Q: The target is bacterial ribosome-binding factor A: MSRRVQRLNHLFREELADIIRTELSDPRIGEIMSITRVDVSADLENADAYVSVLGDAEEKASTVAALTHAAPFLRRHLLDRIRIRRVPHLHFHLDETIEEAARVLELMRQVSRETKDS

The starting minibinder is: SNHRRVLASENTEEEKEKFRSDMRSIGRDIQEIQALPPSEQLAGFQRLREKMERQKAEVRGFQALVFSVLLKQLAKVIKAVDEREKRRRAQ

In silico complex, binder last:
């Protein structure tokens, strides 16, 4: 992987997160998320962006769907920010590395509900 | 809420594995606390909060945010358990 591609991976990850935070108002996007990895292809045609979402299966799926629908909008914002000749087409994927935390959160919610009922 | 928390966070494989291990440990602690007599559960959850605060101090970025979310929910658990104990003593 070239140093240029590695630099673009880092830059896209940072800029995508900022654009999503500041420019998207789509309610389908989860409230707590992270862009965990961006892999820009060597020919700069495509980029795979991986997202972690702290939420249930529906919230995770709706987040990926919303980001995918917004991909042309996000791409235009990247073009303006990065000032490169070509900005790749964006493909969004779920990163489930925090799944264990989601299970802990749900367990705590269940404990709270059961305790109030007792 | 109307406030979205979006981070750009990259962790090493070692950091990811430690985080997973911490989450599994917290899950086991909750199950063990729930198996205690009801009168002992409040102190159990309070000790878990102290442990999680120490664990959170060792991470940053998205992992720290996740710990914050979990600690906020644990505060609700502690409040619910405390209110249950007050009701039990009042009977």
């Amino acid at each position: 992987m070239s140093r240029r591609v590695q630099r673009l991976n880092h830059l896209f990850r940072e800029e995508l997160a900022d654009i999503i935070r500041t420019e998207l108002s789509d309610p389908r996007i989860g409230e707590i998320m992270s862009i965990t990895r961006v892999d820009v292809s060597a020919d700069l045609e495509n980029a795979d962006a991986y997202v972690s979402v702290l939420g249930d299966a529906e919230e995770k799926a709706s987040t990926v769907a919303a980001l995918t629908h917004a991909a042309p909008f996000l791409r235009r914002h990247l073009l303006d920010r990065i000032r490169i000749r070509r900005v790749p087409h964006l493909h969004f994927h779920l990163d489930e590395t925090i799944e264990e935390a989601a299970r802990v959160l749900e367990l705590m919610r269940q404990v709270s509900r059961e305790t109030k009922d007792s | 809420s109307n406030h979205r928390r979006v981070l750009a966070s990259e962790n090493t494989e070692e950091e990811k594995e430690k985080f997973r291990s911490d989450m599994r440990s917290i899950g086991r602690d909750i199950q063990e606390i729930q198996a205690l007599p009801p009168s002992e559960q409040l102190a159990g959850f309070q000790r878990l909060r102290e442990k999680m605060e120490r664990q959170k101090a060792e991470v940053r970025g998205f992992q720290a945010l996740v710990f914050s979310v979990l600690l906020k929910q644990l505060a609700k658990v502690i409040k619910a358990v405390d209110e249950r104990e007050k009701r039990r003593r009042a009977q």

A: Every structure and outcome here reflects a computed view of the interface rather than a laboratory measurement.

Q: The first step is Arg24 to Tyr, in the binder's first helix. The arginine rests against target Glu100 and forms a salt bridge with it. Is the swap predicted to impair binding?

A: No, predicted binding is left intact. Tyrosine still lies against Glu100 and hydrogen-bonds to it, which may make up for the lost charge pair. The starting sequence remains the working design.

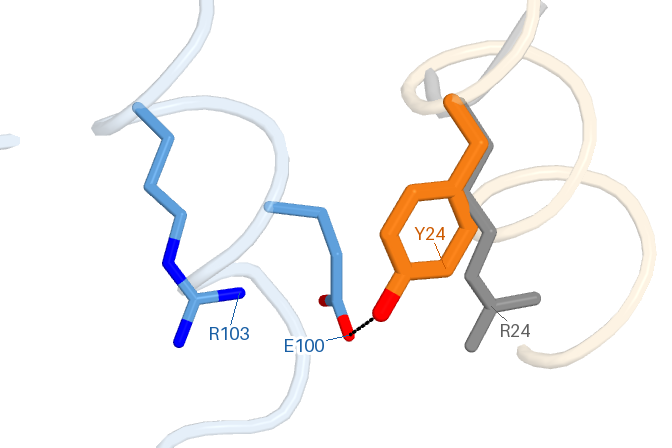
Arg24 to Tyr, with the old side chain in gray, the new one in orange, and target Glu100 and Arg103 in blue. Only one of the repeated predictions is pictured each time, with dashes for its possible hydrogen bonds; the description keeps to bonds found in a majority of the models.

Q: In the binder's third helix, Val66 touches target Leu54. Does Val66 to Ile make a better binder?

A: Yes, in the prediction it does. Isoleucine reaches target Ile98 as well as Leu54, so its extra carbon may fill this hydrophobic patch more fully. Farther away, binder Arg87 gains a hydrogen bond to the backbone of target Ser118. Ile66 joins the working design.

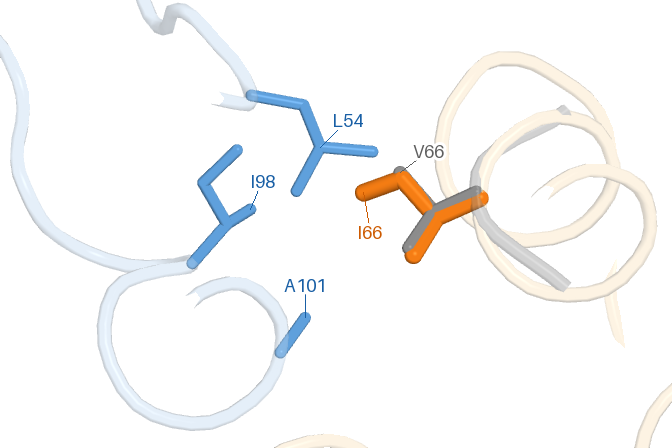
Val66 to Ile, beside target Leu54, Ile98 and Ala101.

Q: Val6, on the binder's strand, sits among target Ala17, Ile20, Arg21 and Met33, with a backbone hydrogen bond to Arg21. Should Val6 to Asn be considered a downgrade?

A: Yes, a predicted downgrade, so valine stays. Asparagine finds no stable contact, and binder Arg4 and Arg5 lose their hold on target Asp26 and Glu31. A polar amide probably suits this largely hydrophobic site poorly, loosening the neighboring residues too.

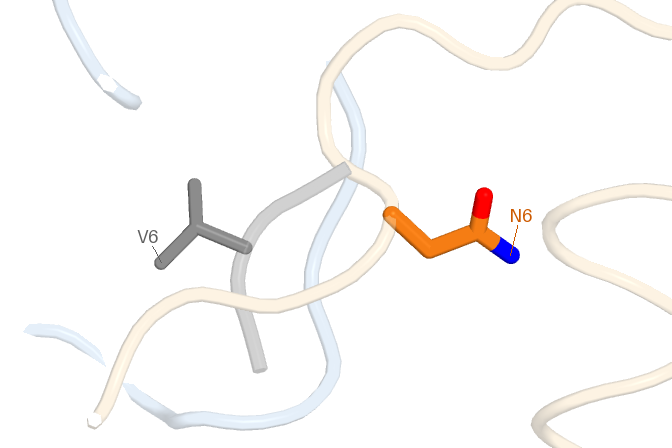
Val6 to Asn, with the old binder superimposed on the new pose.

Q: Just past the strand, binder Ser9 makes backbone hydrogen bonds with target Ser34 and Ile35. Does Ser9 to Ile impair binding?

A: Yes, modelled binding is impaired, and the swap is dropped. Both bonds disappear, and isoleucine only grazes target Arg13. The larger, wholly nonpolar side chain may keep this loop from lying along the target's strand.

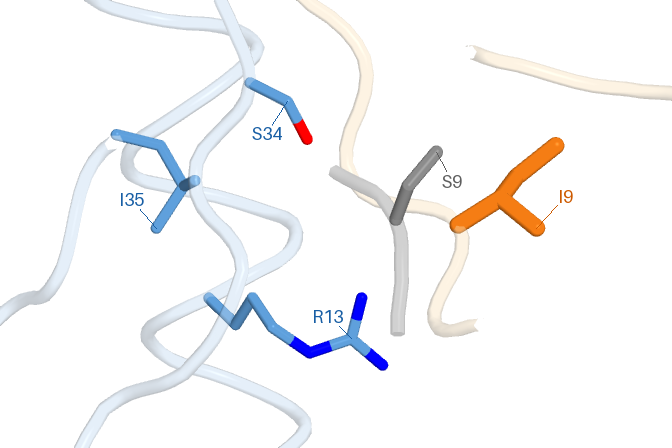
Ser9 to Ile, near target Arg13, Ser34 and Ile35.

Q: Binder Val77, in the third helix, meets target Met108 and Ser112. Is the binder better with Val77 to Leu?

A: No, it is predicted to be much the same. Leucine keeps Ser112 and trades Met108 for target Val111, plausibly an even exchange of hydrophobic contacts. Val77 stays.

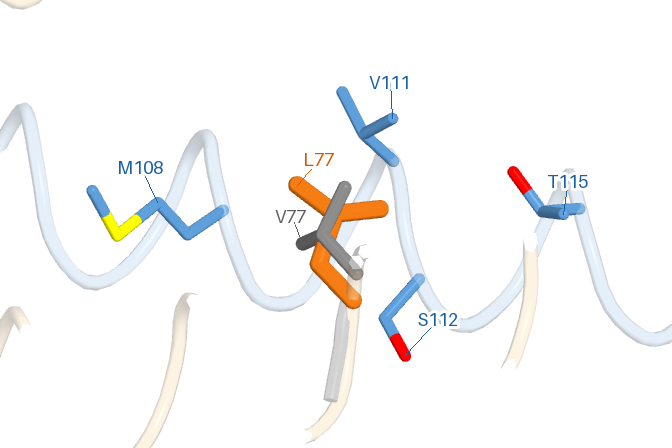
Val77 to Leu, with target Met108, Val111, Ser112 and Thr115.

Q: In the binder's loop, Ala8 nestles against target Arg13 and Glu14, and its backbone hydrogen-bonds to Arg13. Would Ala8 to Glu count as a downgrade?

A: Yes, it is computed to be one, and alanine is kept. Glutamate has no lasting contact, while binder Leu7 and Ser9 lose backbone bonds to target Ile35 and Ser34. Its length, or repulsion from Glu14, may push the segment out of place.

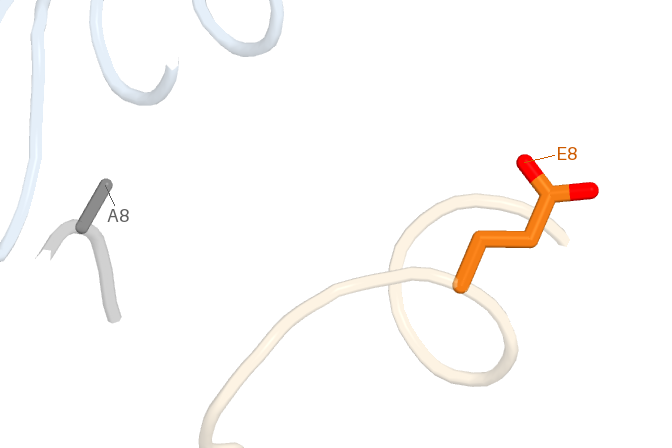
Ala8 to Glu, with the old binder overlaid on the new pose.

Q: Binder Glu10, in the same loop, forms a salt bridge with target Arg13. Does Glu10 to Leu harm binding?

A: Yes, predicted binding suffers. Leucine hardly reaches Arg13, and the losses elsewhere include binder Ala8's backbone bond to that arginine. The charge pair likely helps position the loop, so its removal has wider effects. Glu10 remains.

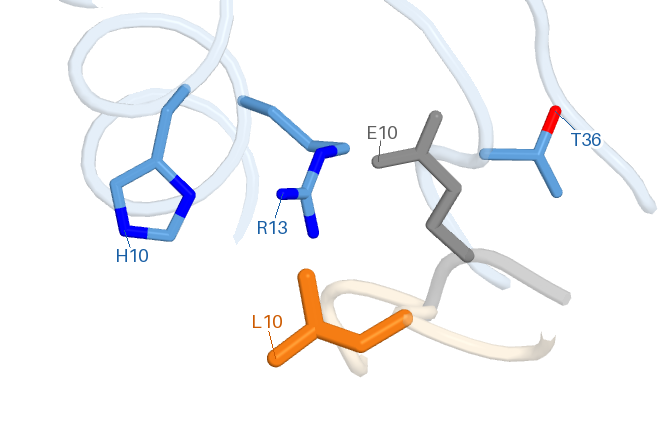
Glu10 to Leu, near target His10, Arg13 and Thr36.

Q: Met23, in the binder's first helix, lies against target Glu100 and Ala101. Does Met23 to Ser make a better binder?

A: Yes, the prediction says it does, and Ser23 enters the working design. Serine touches the same two residues, while binder Ser9 loses its backbone bond with target Ile35 and binder Arg20 leaves Glu100. These contacts don't explain the gain, though a smaller side chain might let the helices settle together more easily.

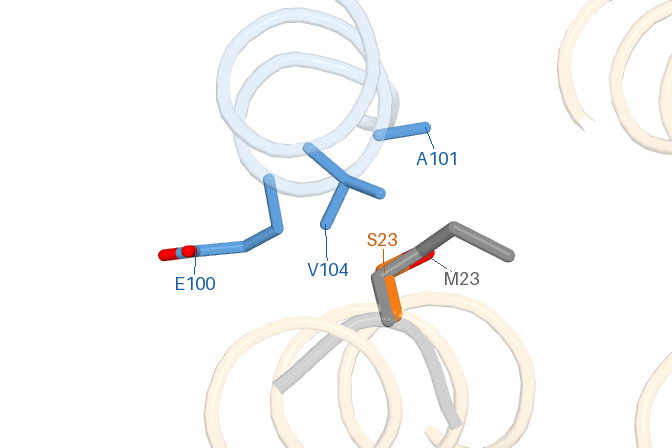
Met23 to Ser, facing target Glu100, Ala101 and Val104.

Q: Binder Ser9 now has just its backbone bond to target Ser34. Is Ser9 to Thr a downgrade from the working design?

A: No, a predicted upgrade, and it is carried forward. Threonine keeps that bond. Elsewhere, binder Ile66 loses target Leu54, and binder Lys16 approaches the like-charged target Arg37, so the contacts offer no clear reason. Since threonine and isoleucine both branch near the backbone, their different fates probably reflect threonine's hydroxyl or smaller size.

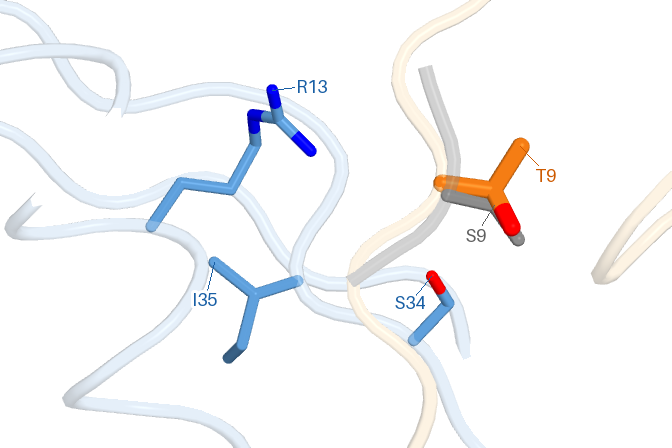
Ser9 to Thr, beside target Arg13, Ser34 and Ile35.

Q: Gly27, in the binder's first helix, only brushes target Val104 and Leu107. Does Gly27 to Val impair binding?

A: No, binding is expected to hold about level. Valine settles against Val104, but binder Ser23 loses target Ala101, among other shifts. The gains and losses may cancel, and the working design keeps glycine.

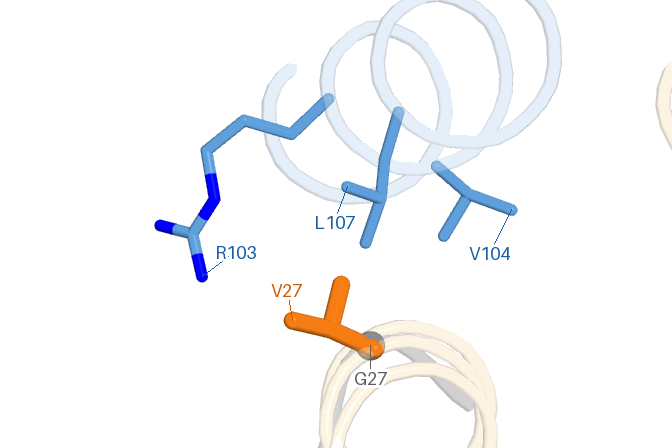
Gly27 to Val, with target Arg103, Val104 and Leu107.

Q: Back on the strand, binder Val6 contacts target Ala17, Ile20, Arg21 and Met33. Does Val6 to Trp improve the binder?

A: No, it makes a far worse one in the prediction, and is discarded. Tryptophan touches those residues plus target Ser34, but the backbone bond to Arg21 goes, as does binder Leu7's pairing with target Ile35. The big ring probably wedges the strands apart. Together with the asparagine result, this suggests that the site needs something both hydrophobic and compact.

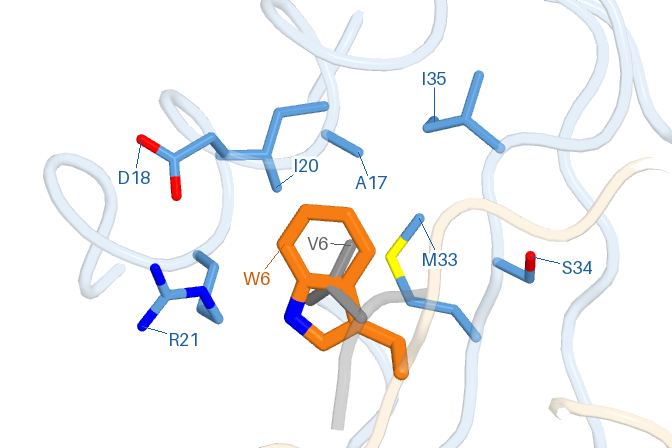
Val6 to Trp, among target residues including Ala17, Ile20, Arg21, Met33 and Ser34.

Q: Binder Glu10 now leans on target Arg13 and Thr36, still with its salt bridge to Arg13. Should Glu10 to Met be considered a downgrade?

A: Yes, a modelled downgrade, so glutamate stays. Methionine touches Arg13 but gives up Thr36 and the salt bridge. As with leucine, nonpolar contact seems a poor substitute for the negative charge.

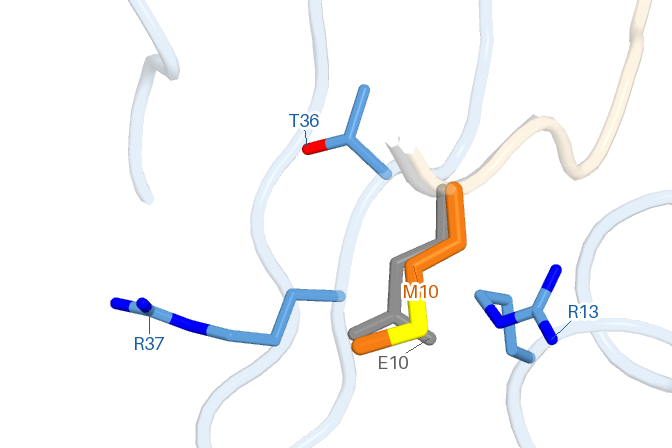
Glu10 to Met, near target Arg13, Thr36 and Arg37.

Q: Binder Ile66 currently touches target Ile98. Does Ile66 to Val, restoring the starting residue, impair binding?

A: No, predicted binding is preserved. Valine now reaches both target Leu54 and Ile98. Isoleucine's earlier advantage may therefore depend on the rest of the binder, which has since changed at positions 9 and 23. The working design retains Ile66.

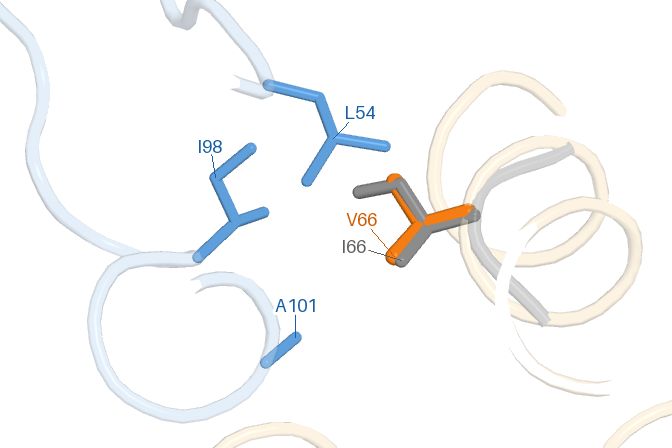
Ile66 to Val, with target Leu54, Ile98 and Ala101.

Q: Ile26, in the binder's first helix, rests on target Val104. Does Ile26 to Glu make a better binder?

A: No, it is computed to be about the same, and Ile26 stays. Glutamate still touches Val104, while binder Phe45 picks up target Val111 and binder Ile66 regains target Leu54. Perhaps glutamate's carbon stem supplies the contact while its charge stays in water.

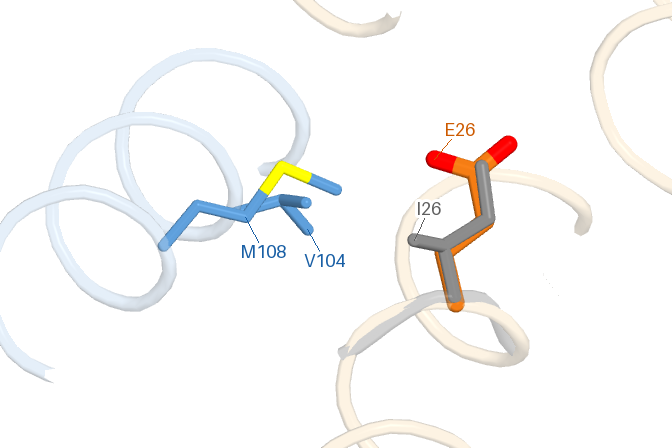
Ile26 to Glu, beside target Val104 and Met108.

Q: Ahead of the strand, binder Arg4 hydrogen-bonds to the backbone of target Leu24 and Asp26 and lies against target Ile29 and Glu31. Is Arg4 to Lys a downgrade?

A: No, essentially a lateral move in the prediction. Lysine keeps only Ile29, and binder Ile66 regains target Leu54. The arginine's hydrogen bonds may add little overall, perhaps because water can replace them. Arg4 is retained.

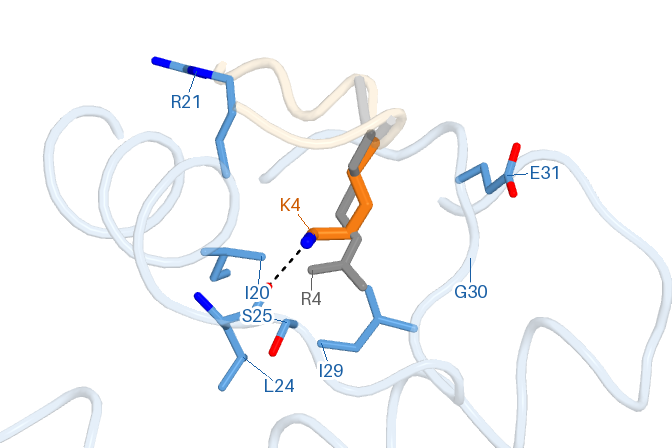
Arg4 to Lys, near target residues including Leu24, Ser25, Ile29 and Glu31.

Q: Phe62, in the binder's third helix, contacts target Ile32, Met33, Ser34, Ser52 and Ile98. Does Phe62 to Met impair binding?

A: Yes, predicted binding is severely impaired, so phenylalanine stays. Methionine holds Ile32, Met33 and Ser34 but misses Ser52 and Ile98. The broad, rigid ring probably spans this surface in a way that a slender, flexible chain cannot.

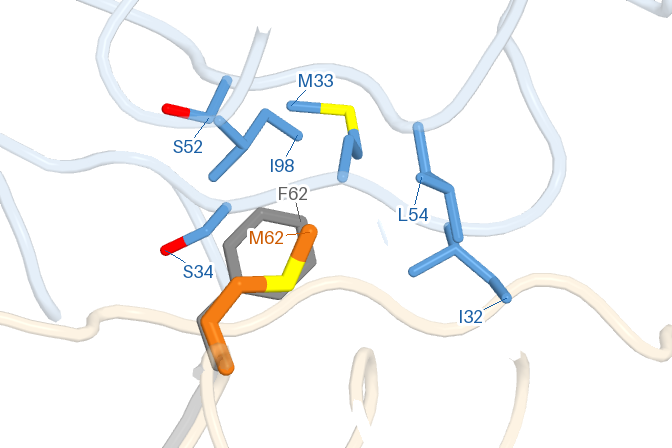
Phe62 to Met, among target Ile32, Met33, Ser34, Ser52, Leu54 and Ile98.

Q: Gln31, in the binder's first helix, has only a glancing contact with target Leu107. Is the binder better with Gln31 to Met?

A: No, it is expected to be no different. Methionine also just skims Leu107, so the position is probably too peripheral for added hydrophobicity to matter. Gln31 stays.

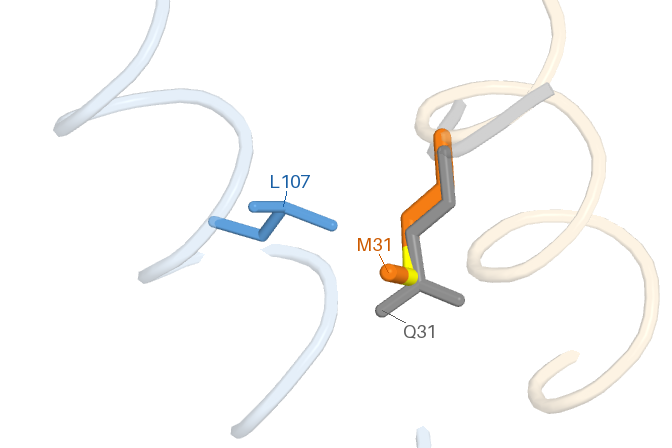
Gln31 to Met, beside target Leu107.

Q: Which design comes out best overall?

A: The one carrying Ser9 to Thr, Met23 to Ser and Val66 to Ile. It is predicted to be a far better binder than the start, with a confidently modelled interface.

Its sequence is: SNHRRVLATENTEEEKEKFRSDSRSIGRDIQEIQALPPSEQLAGFQRLREKMERQKAEVRGFQALIFSVLLKQLAKVIKAVDEREKRRRAQ

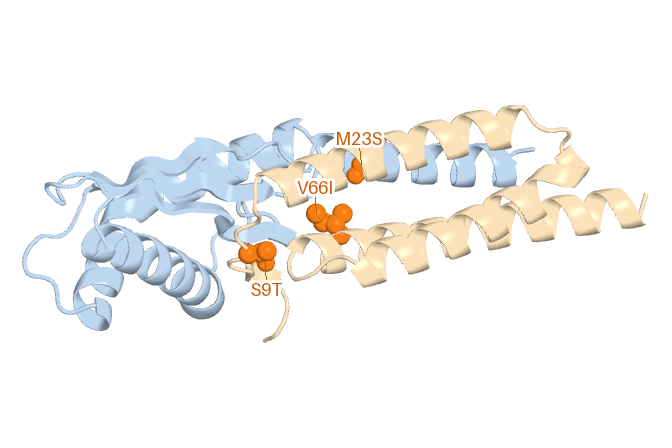
The final complex, with the target in pale blue, the binder in pale orange, and side chains that differ from the start as orange spheres.

Q: What does this target want from a binder?

A: The predictions favor a short binder strand paired with the target's backbone from Glu31 to Ile35, with side chains that let it lie there. That means a compact hydrophobic residue at binder position 6, a small one at 8, and a small polar one at 9, where threonine does best among those tried. Position 10 favors a glutamate facing target Arg13.

On the binder's helices, they favor an aromatic ring at 62 bridging the target's strands and Ile98, isoleucine or valine at 66, and serine over methionine at 23. Binder positions 4, 24, 26, 27, 31 and 77 tolerate the swaps tried without clear gain.

The things to avoid are a polar or oversized residue at 6, glutamate at 8, a bulky hydrophobic residue at 9, and losing the charge at 10 or the ring at 62. Touching more of the target is not expected to help when it costs the strand its pairing.